# A minibinder against a winged helix-turn-helix regulator

Our target was a winged helix-turn-helix transcriptional regulator from Methanomassiliicoccales, possibly just one domain of it.

The target sequence: MAVEGNGGPGEGNCSLPKEVADGLRDAGGREGLLSRIPDKDTLKAISDRHQALSDPVRLQIVHLLGASELCPCVLKDLTGLTDSKLSYHLSILEKAKLTEWRQNKNWRVYRLTDLGRSYLDGMII

The starting binder, 66 residues long: DEEEDLKEFLEDLKEEAKEAIENGDDEKVKEIFKMINEFYDDFDIDDPELYEILEELKDLLDDYLS

A model of the two together, with the target as the first chain:
């Protein structure tokens, strides 16, 4: 529905239905709503995590690591990736803080971080 | 974006290669060299900047391994 411009608070030329205008005022107006936005660094971090998960291969890796800690050799076998492609995808997930690894003798053992687990558990399938 | 992610990955890999060379870790250098050769086939690299980073890294590893 187009809204006639009659100069509602904080909206410039945008007029609003009464219920919306009342709700906006009750929320503290423009400043009230803006105060609910996380800071730019937080929004960037959230965005980067979603970008890291916005790839079917990386989703596959996350689901595999959700079931068990794994070494790159097992991940490579299960995903069918080359060393270069696997290393690339793992680097993106690690940089987004969704996965991590520890050294166990000659193996790097990958696992989900607590953050990665939260994102996996929150996925709607 | 994916090209920026590739650039960052290659820059990190270049630093890892420099550390391996400084430490004389020949097995790590050979591992990275193999990965770089796979990279040319595995990714569709159109960006001249990505090509430049790849060539620098390959030259660095070739010089060490020669």
């Amino acid at each position: 529905m187009a809204v006639e411009g009659n100069g509602g608070p904080g909206e410039g030329n945008c007029s609003l239905p009464k219920e919306v205008a009342d709700g906006l005022r009750d929320a503290g107006g423009r400043e009230g709503l803006l105060s609910r936005i996380p800071d730019k660094d937080t929004l960037k971090a959230i965005s980067d995590r979603h970008q890291a998960l916005s790839d079917p291969v990386r989703l596959q890796i996350v689901h595999l690591l959700g079931a068990s800690e794994l070494c790159p050799c097992v991940l490579k076998d299960l995903t069918g990736l080359t060393d270069s492609k696997l290393s690339y995808h793992l680097s993106i997930l690690e940089k987004a803080k969704l996965t991590e690894w520890r050294q166990n003798k000659n193996w790097r053992v990958y696992r989900l971080t607590d953050l990665g687990r939260s994102y996996l558990d929150g996925m709607i399938i | 974006d994916e090209e920026e992610d590739l650039k960052e990955f290659l820059e990190d890999l270049k630093e890892e290669a420099k550390e391996a060379i400084e430490n004389g870790d020949d097995e790590k250098v050979k591992e990275i060299f193999k990965m770089i050769n796979e990279f040319y086939d595995d990714f569709d690299i159109d960006d001249p900047e990505l090509y430049e980073i790849l060539e620098e890294l390959k030259d660095l590893l070739d010089d060490y391994l020669s």

The site on the target was mostly helical, comprising Asp83, Ser84, Lys85, Ser87, Tyr88, Ser91, Ile92 and Lys95, with Thr82 in a loop and Arg108 on a strand. The binder faced it with two helices and a loop.

Nothing was measured at the bench: every structure and outcome you will meet was computed. Each trial put a pair of mutations into the best binder so far, which I'll call the current lead.

## Around the target's Tyr88

Trial 1 made Leu6→Met and Met35→Ala. The binder's Leu6 had rested against the target's Tyr88, and Met35 against its Ser84 and Ser87. What this variant did to predicted binding, relative to the starting lead, was reduce it sharply. No reliable placement on the target emerged. Alanine has little of methionine's reach, so it may have left a gap beside the serines.

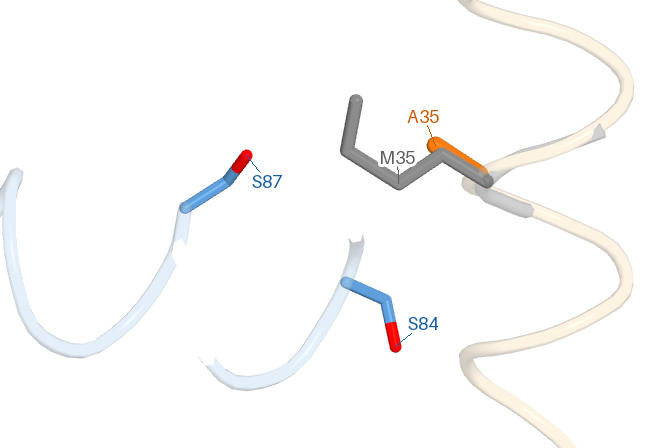
Met35→Ala beside the target's Ser84 and Ser87; in close-ups, old side chains are gray, new ones orange and target residues blue. Throughout, dashed lines are the polar contacts of just the one model drawn; some don't hold up in repeat predictions, and the text doesn't count them.

Trial 2 combined Leu6→Tyr, again at the contact with the target's Tyr88, and Glu16→Lys, where the glutamate had grazed its Arg108. Taken together, these appeared to disfavor binding in the prediction, and the binder's position became uncertain. Tyrosine may have been too bulky, or lysine may have been repelled by the arginine.

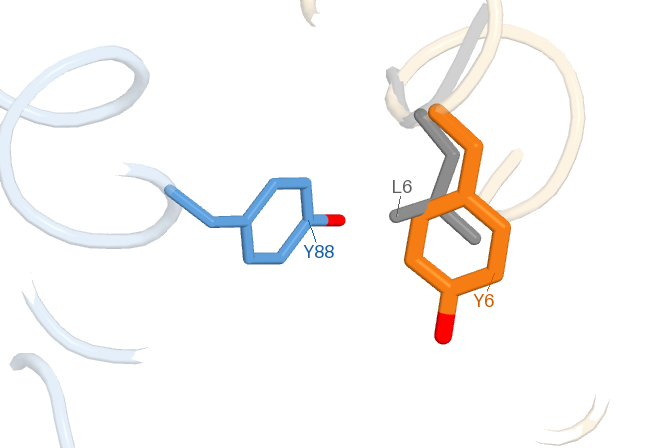
Leu6→Tyr with the target's Tyr88.

Trial 3 tried Phe9→Met and Glu16→Trp. The Phe9 ring had lain across the target's Ser87, Tyr88 and Ser91, while Glu16 skimmed its Arg108. When these were introduced into the current lead, modelled binding was greatly weakened, with no dependable arrangement. A flexible methionine probably could not cover that helical surface as a flat ring did.

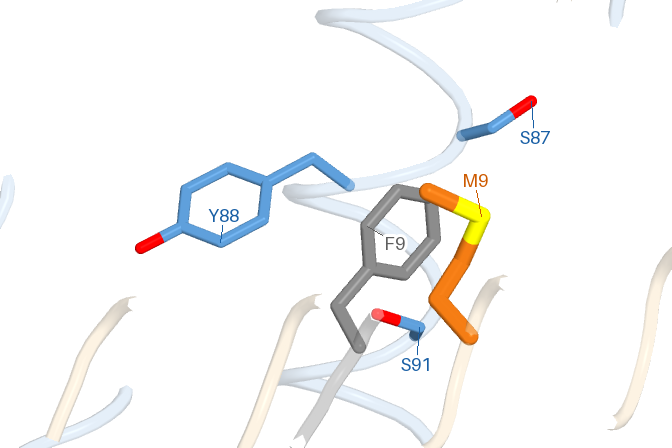
Phe9→Met with the target's Ser87, Tyr88 and Ser91.

Trial 4 paired Leu6→Ser with Glu8→Phe. Leu6 had touched the target's Tyr88, and Glu8 had lain along its Lys95 in a salt bridge. The effect on predicted binding was a steep drop, and the complex was left ill-defined. Serine offers little nonpolar surface and phenylalanine no charge, so both interactions may have suffered.

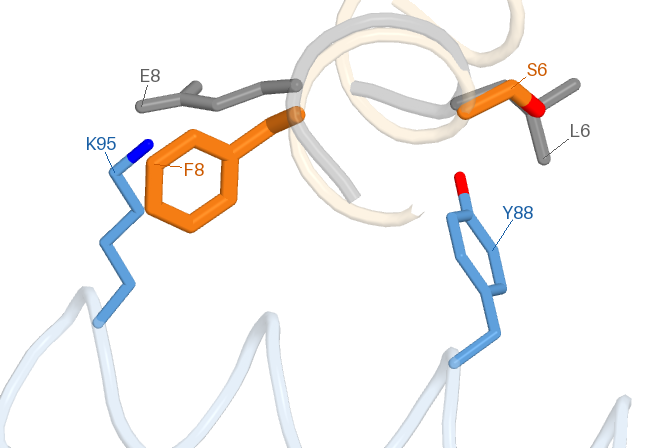
Glu8→Phe and Leu6→Ser, laid onto the earlier design's pose, with the target's Tyr88 and Lys95.

## The target's helix, from Asp83 to Lys95

Trial 5 made Glu38→Thr and Phe43→Ile. The binder's Glu38 had hydrogen-bonded to the backbone of the target's Ser84, despite the like charge of Asp83 nearby. Phe43, in the binder's loop, had leaned on the target's Lys85 and Tyr88. As a pair, the mutations appeared strongly unfavorable for modelled binding. No trustworthy pose remained, perhaps because these shorter, branched side chains could not reach their partners.

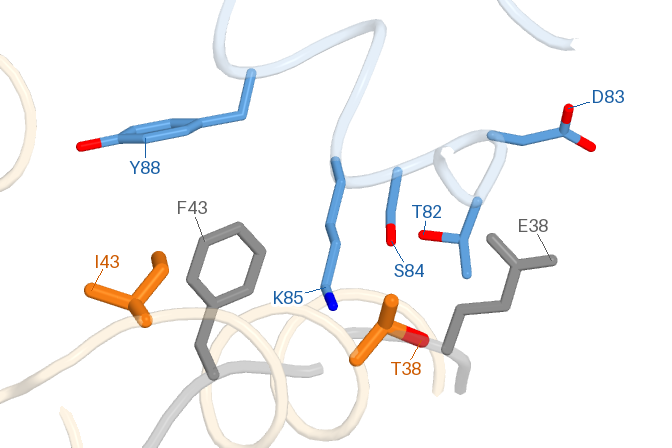
Glu38→Thr and Phe43→Ile with the target's Thr82, Asp83, Ser84, Lys85 and Tyr88.

Trial 6 changed both phenylalanines bordering the target's Tyr88, with Phe9→Glu and Phe43→Tyr. With these in the current lead, predicted binding was much weaker, and the binder found no clear seat. Glutamate would have put a charge where a nonpolar ring had been covered, which is usually costly without a countercharge.

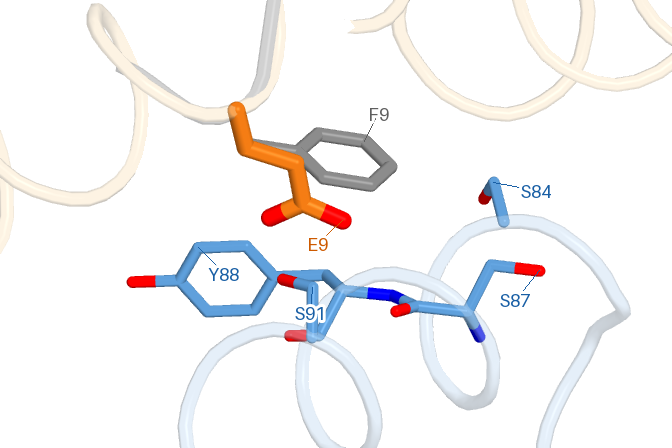
Phe9→Glu, laid onto the earlier design's pose, with the target's Ser84, Ser87, Tyr88 and Ser91.

Trial 7 brought Glu2→Ala and Asp42→Ala. Glu2 had only brushed the target's Tyr88, whereas Asp42 had hydrogen-bonded to its Thr82 and Ser84 and nestled against Thr82 and Lys85. What this did to computed binding was reduce it. The binder adopted a different pose, with Ala2 making no lasting contact and Ala42 forming a backbone hydrogen bond to the target's Lys95. I would infer that the aspartate had helped hold the original alignment.

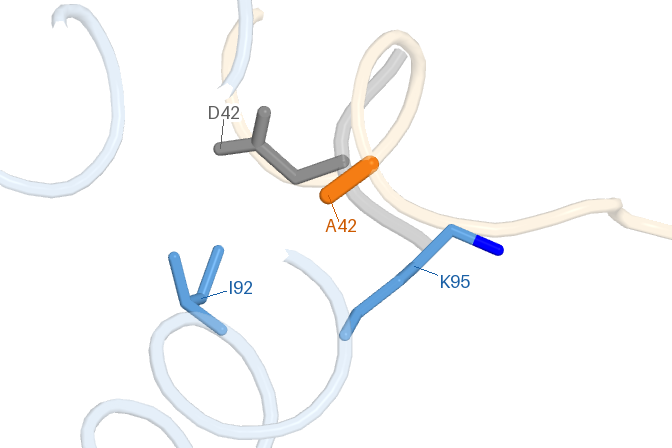
Asp42→Ala, with the old binder laid onto the new pose, near the target's Ile92 and Lys95.

Trial 8 returned to the rings flanking the target's Tyr88, with Phe9→Ala and Phe43→Tyr. Together they appeared to disfavor predicted binding heavily, and no convincing complex formed. Alanine stripped away the surface that had met the target's Ser87, Tyr88 and Ser91. That could have been enough, so we cannot tell what the tyrosine's hydroxyl did.

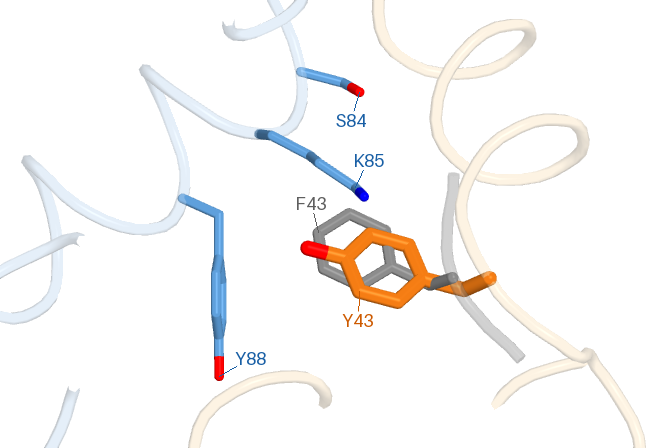
Phe43→Tyr, laid onto the earlier design's pose, with the target's Ser84, Lys85 and Tyr88.

## Facing the target's Ser84 and its neighbors

Trial 9 made Glu38→Asp and Phe39→Tyr on the binder's second helix. Glu38 had bonded to the backbone of the target's Ser84, a residue Phe39 met only lightly. Once these were introduced, modelled binding was severely weakened and the pose was unresolved. Aspartate keeps the charge but is one carbon shorter, so reach may have mattered, as may the new hydroxyl next door.

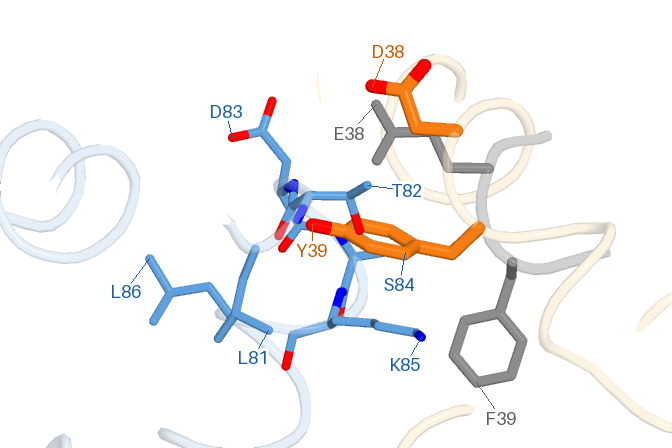
Glu38→Asp and Phe39→Tyr, laid onto the earlier design's pose, with the target's Leu81 through Leu86.

Trial 10 used Glu2→Tyr, at the fringe of the target's Tyr88, and Glu38→Trp, at the bond to its Ser84 backbone. The effect on predicted binding was a large loss, without a credible placement. Backbone NH groups at the start of a helix welcome a carboxylate, and tryptophan probably offered them no substitute.

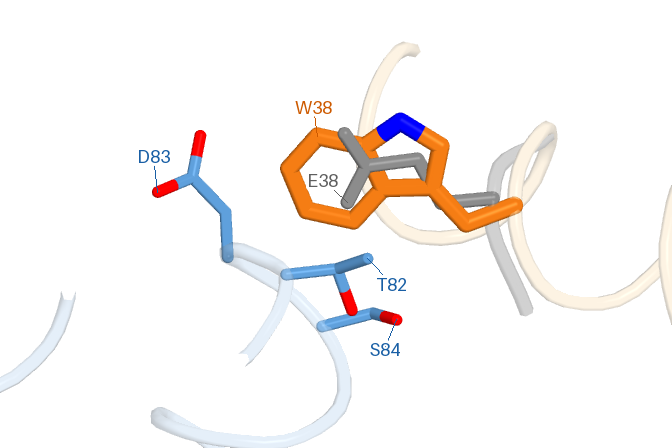
Glu38→Trp, laid onto the earlier design's pose, with the target's Thr82, Asp83 and Ser84.

Trial 11 reversed two charges, with Asp5→Lys and Glu38→Lys. Asp5 had sat against the target's Tyr88 and Ile92, and Glu38 close to its Asp83. Jointly, these appeared very unfavorable for computed binding, and the binder's location was uncertain. You might expect lysine to suit Asp83, but it cannot accept a backbone hydrogen bond, which may have counted for more.

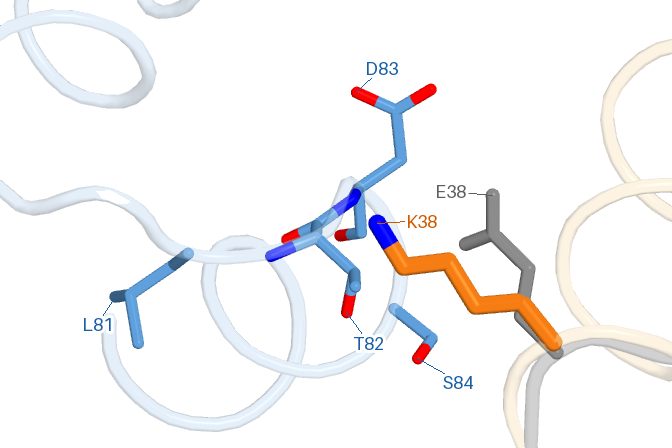
Glu38→Lys, laid onto the earlier design's pose, with the target's Leu81, Thr82, Asp83 and Ser84.

## The nonpolar face of the binder

Trial 12 tried Leu6→Asn and Phe43→Gln. Both original residues had touched the target's Tyr88, and Phe43 its Lys85 as well. With the two amides in place, predicted binding was far weaker, and no definite pose survived. Polar groups probably made poor partners for the tyrosine ring and the lysine's hydrocarbon stem.

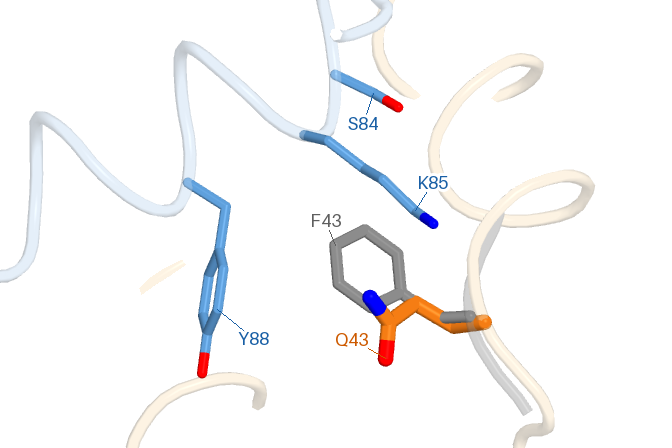
Phe43→Gln, laid onto the earlier design's pose, with the target's Ser84, Lys85 and Tyr88.

Trial 13 made Phe9→Leu and Phe39→His. Phe9 had spanned the target's Ser87, Tyr88 and Ser91, while Phe39 just reached its Ser84. What this variant did to modelled binding was cut it drastically, leaving no reliable complex. Leucine, like methionine earlier, was nonpolar, which suggests that position 9 needed the ring's shape too, although histidine may have shared the blame.

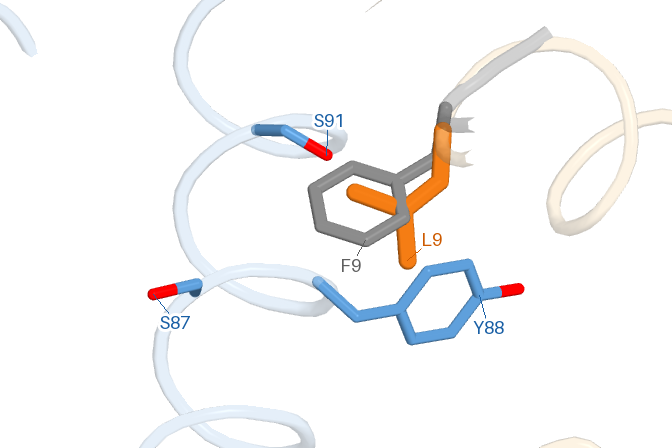
Phe9→Leu, laid onto the earlier design's pose, with the target's Ser87, Tyr88 and Ser91.

## Near the target's Asp83 and Lys95

Trial 14 combined Glu31→Arg and Lys34→His. Glu31 had made no persistent contact. Lys34 had formed a salt bridge with the target's Asp83, but also lay near its Lys76. Taken together, these appeared to favor binding in the prediction, and the variant became the current lead. His34 hydrogen-bonded to Asp83 and lay against it, while Arg31 still had no steady partner. A largely neutral histidine may have kept hold of the aspartate while easing repulsion from Lys76, though neither mutation was tested alone.

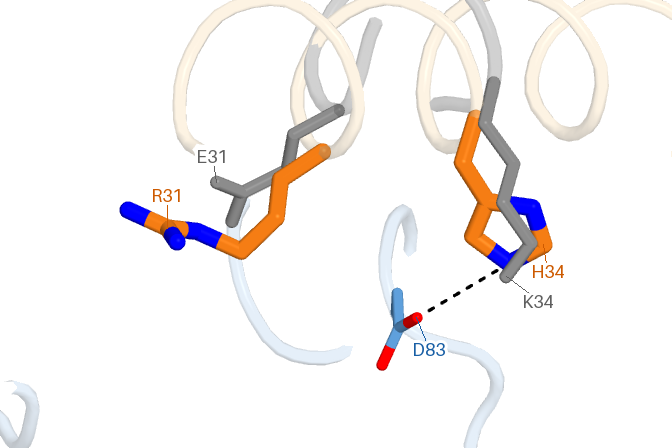
Lys34→His and Glu31→Arg with the target's Asp83.

Trial 15 added Asp12→Trp and Glu38→Ser to this new lead. There, Asp12 had formed a salt bridge with the target's Lys95, and Glu38 had bonded to the backbone of both its Asp83 and Ser84. When these were introduced, predicted binding was greatly weakened, with no secure placement. Losing a carboxylate at each end of the target's helix was the likely cost.

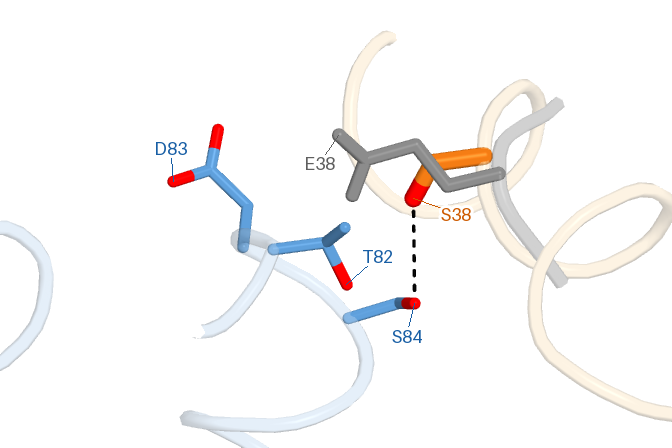
Glu38→Ser with the target's Thr82, Asp83 and Ser84.

Trial 16 made Glu8→Tyr and Glu38→Asp, replacing a salt bridge to the target's Lys95 and those same backbone bonds. The effect on computed binding was a sharp reduction. Tyr8 still lay along Lys95, without the charge pairing, and Asp38 merely grazed the target's Ser84. The binder's His34 lost its hydrogen bond to Asp83, although Met35 gained contact with the target's Ser87. Here we could see the shorter acid apparently falling short of the backbone.

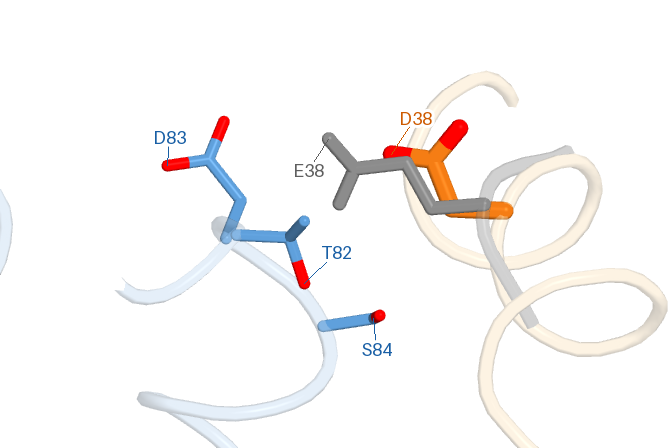
Glu38→Asp with the target's Thr82, Asp83 and Ser84.

## The contacts at Ser84 and Tyr88

Trial 17 tried Glu2→Pro and Met35→Ile. Glu2 had skimmed the target's Tyr88, and in this lead Met35 had rested on its Asp83 and Ser84. The pair appeared to be neutral for predicted binding, and the lead stayed as it was. Pro2 still brushed Tyr88, and Ile35 kept the Ser84 contact but not Asp83. Proline is often tolerated at a helix's start, and isoleucine presumably retained enough bulk.

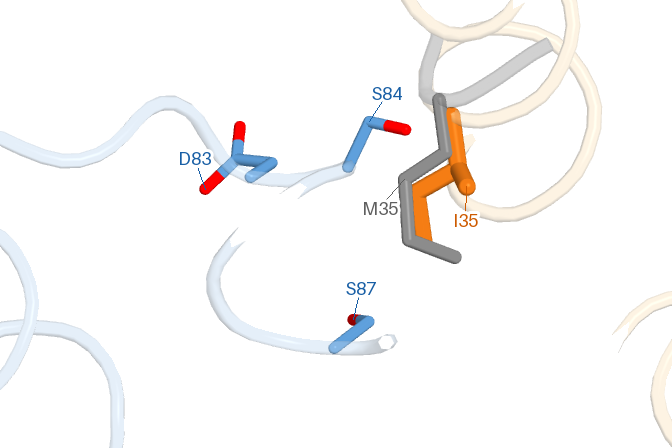
Met35→Ile with the target's Asp83, Ser84 and Ser87.

Trial 18 paired Glu2→Arg, at the edge of the target's Tyr88, with Asp42→Glu, at the hydrogen bonds to its Thr82 and Ser84. With these in the current lead, modelled binding was much weaker and the pose became unclear. An extra carbon may have pushed the carboxylate past its hydrogen-bonding position, though the arginine cannot be excluded.

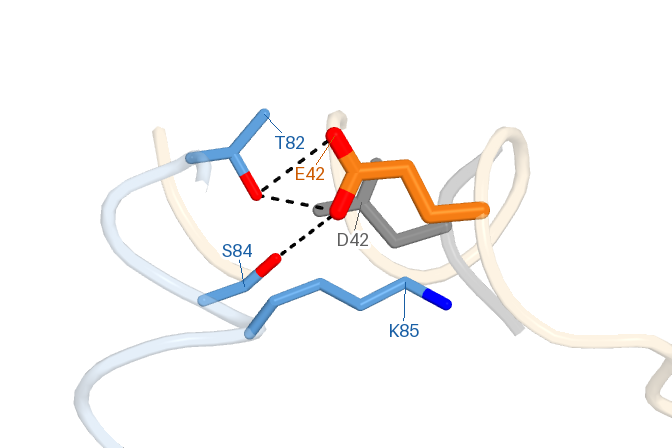
Asp42→Glu with the target's Thr82, Ser84 and Lys85.

Trial 19 made Leu6→Met and Phe39→Met. Leu6 had rested on the target's Tyr88, and Phe39 had lightly touched its Ser84. What this variant did to predicted binding was improve it, and it became the current lead. Both methionines kept those contacts, and the binder's Phe43 now also lay against Ser84. Flexible side chains may have let the surfaces settle together, but the contacts explain little. Since Leu6→Met also featured in trial 1, suspicion there falls more on Met35→Ala, although the backgrounds differed.

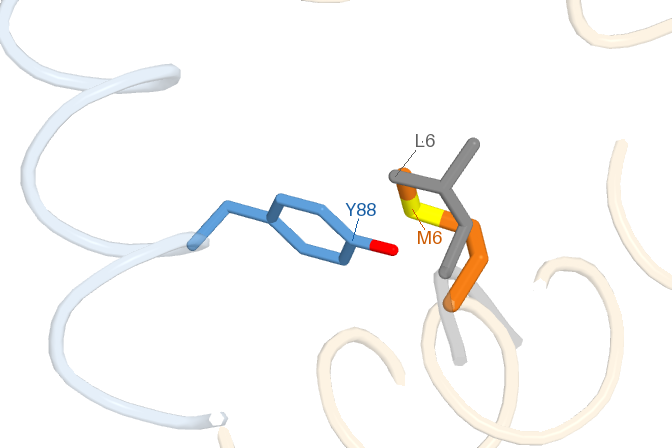
Leu6→Met with the target's Tyr88.

## What this target wants

The best design overall came from trial 19. It carried Leu6→Met, Glu31→Arg, Lys34→His and Phe39→Met, and was predicted to bind far better than the start, with a confidently modelled interface.

The final sequence: DEEEDMKEFLEDLKEEAKEAIENGDDEKVKRIFHMINEMYDDFDIDDPELYEILEELKDLLDDYLS

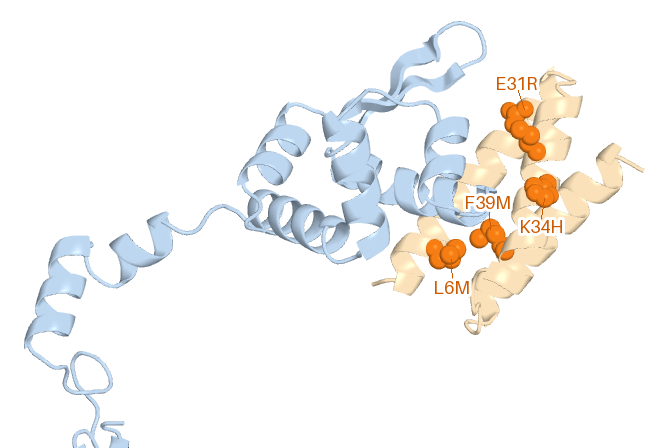
The final complex, with the target pale blue, the binder pale orange and side chains that differ from the start as orange spheres.

Because mutations came in pairs, preferences at single positions remain inferences. The predictions favor a nonpolar cluster around the target's Tyr88: phenylalanine at binder positions 9 and 43, and methionine or leucine at 6, with Asp5 alongside. They also favor a substantial nonpolar side chain at 35, methionine or isoleucine, against the target's Ser84.

Near the start of the target's helix, they favor acids of the right length: Glu38 for the backbone of Asp83 and Ser84, and Asp42 for Thr82 and Ser84. Histidine at 34, beside the target's Asp83, was favored in company with Arg31, as was methionine at 39 with Met6. Farther along, the binder's Glu8 and Asp12 paired with the target's Lys95, and Glu16 with its Arg108.

The predictions argue against replacing the rings at 9 and 43, putting small polar residues at 6, shrinking 35 to alanine, or giving up those salt bridges. They also discourage exchanging aspartate and glutamate at 38 and 42, where charge alone did not seem to be enough.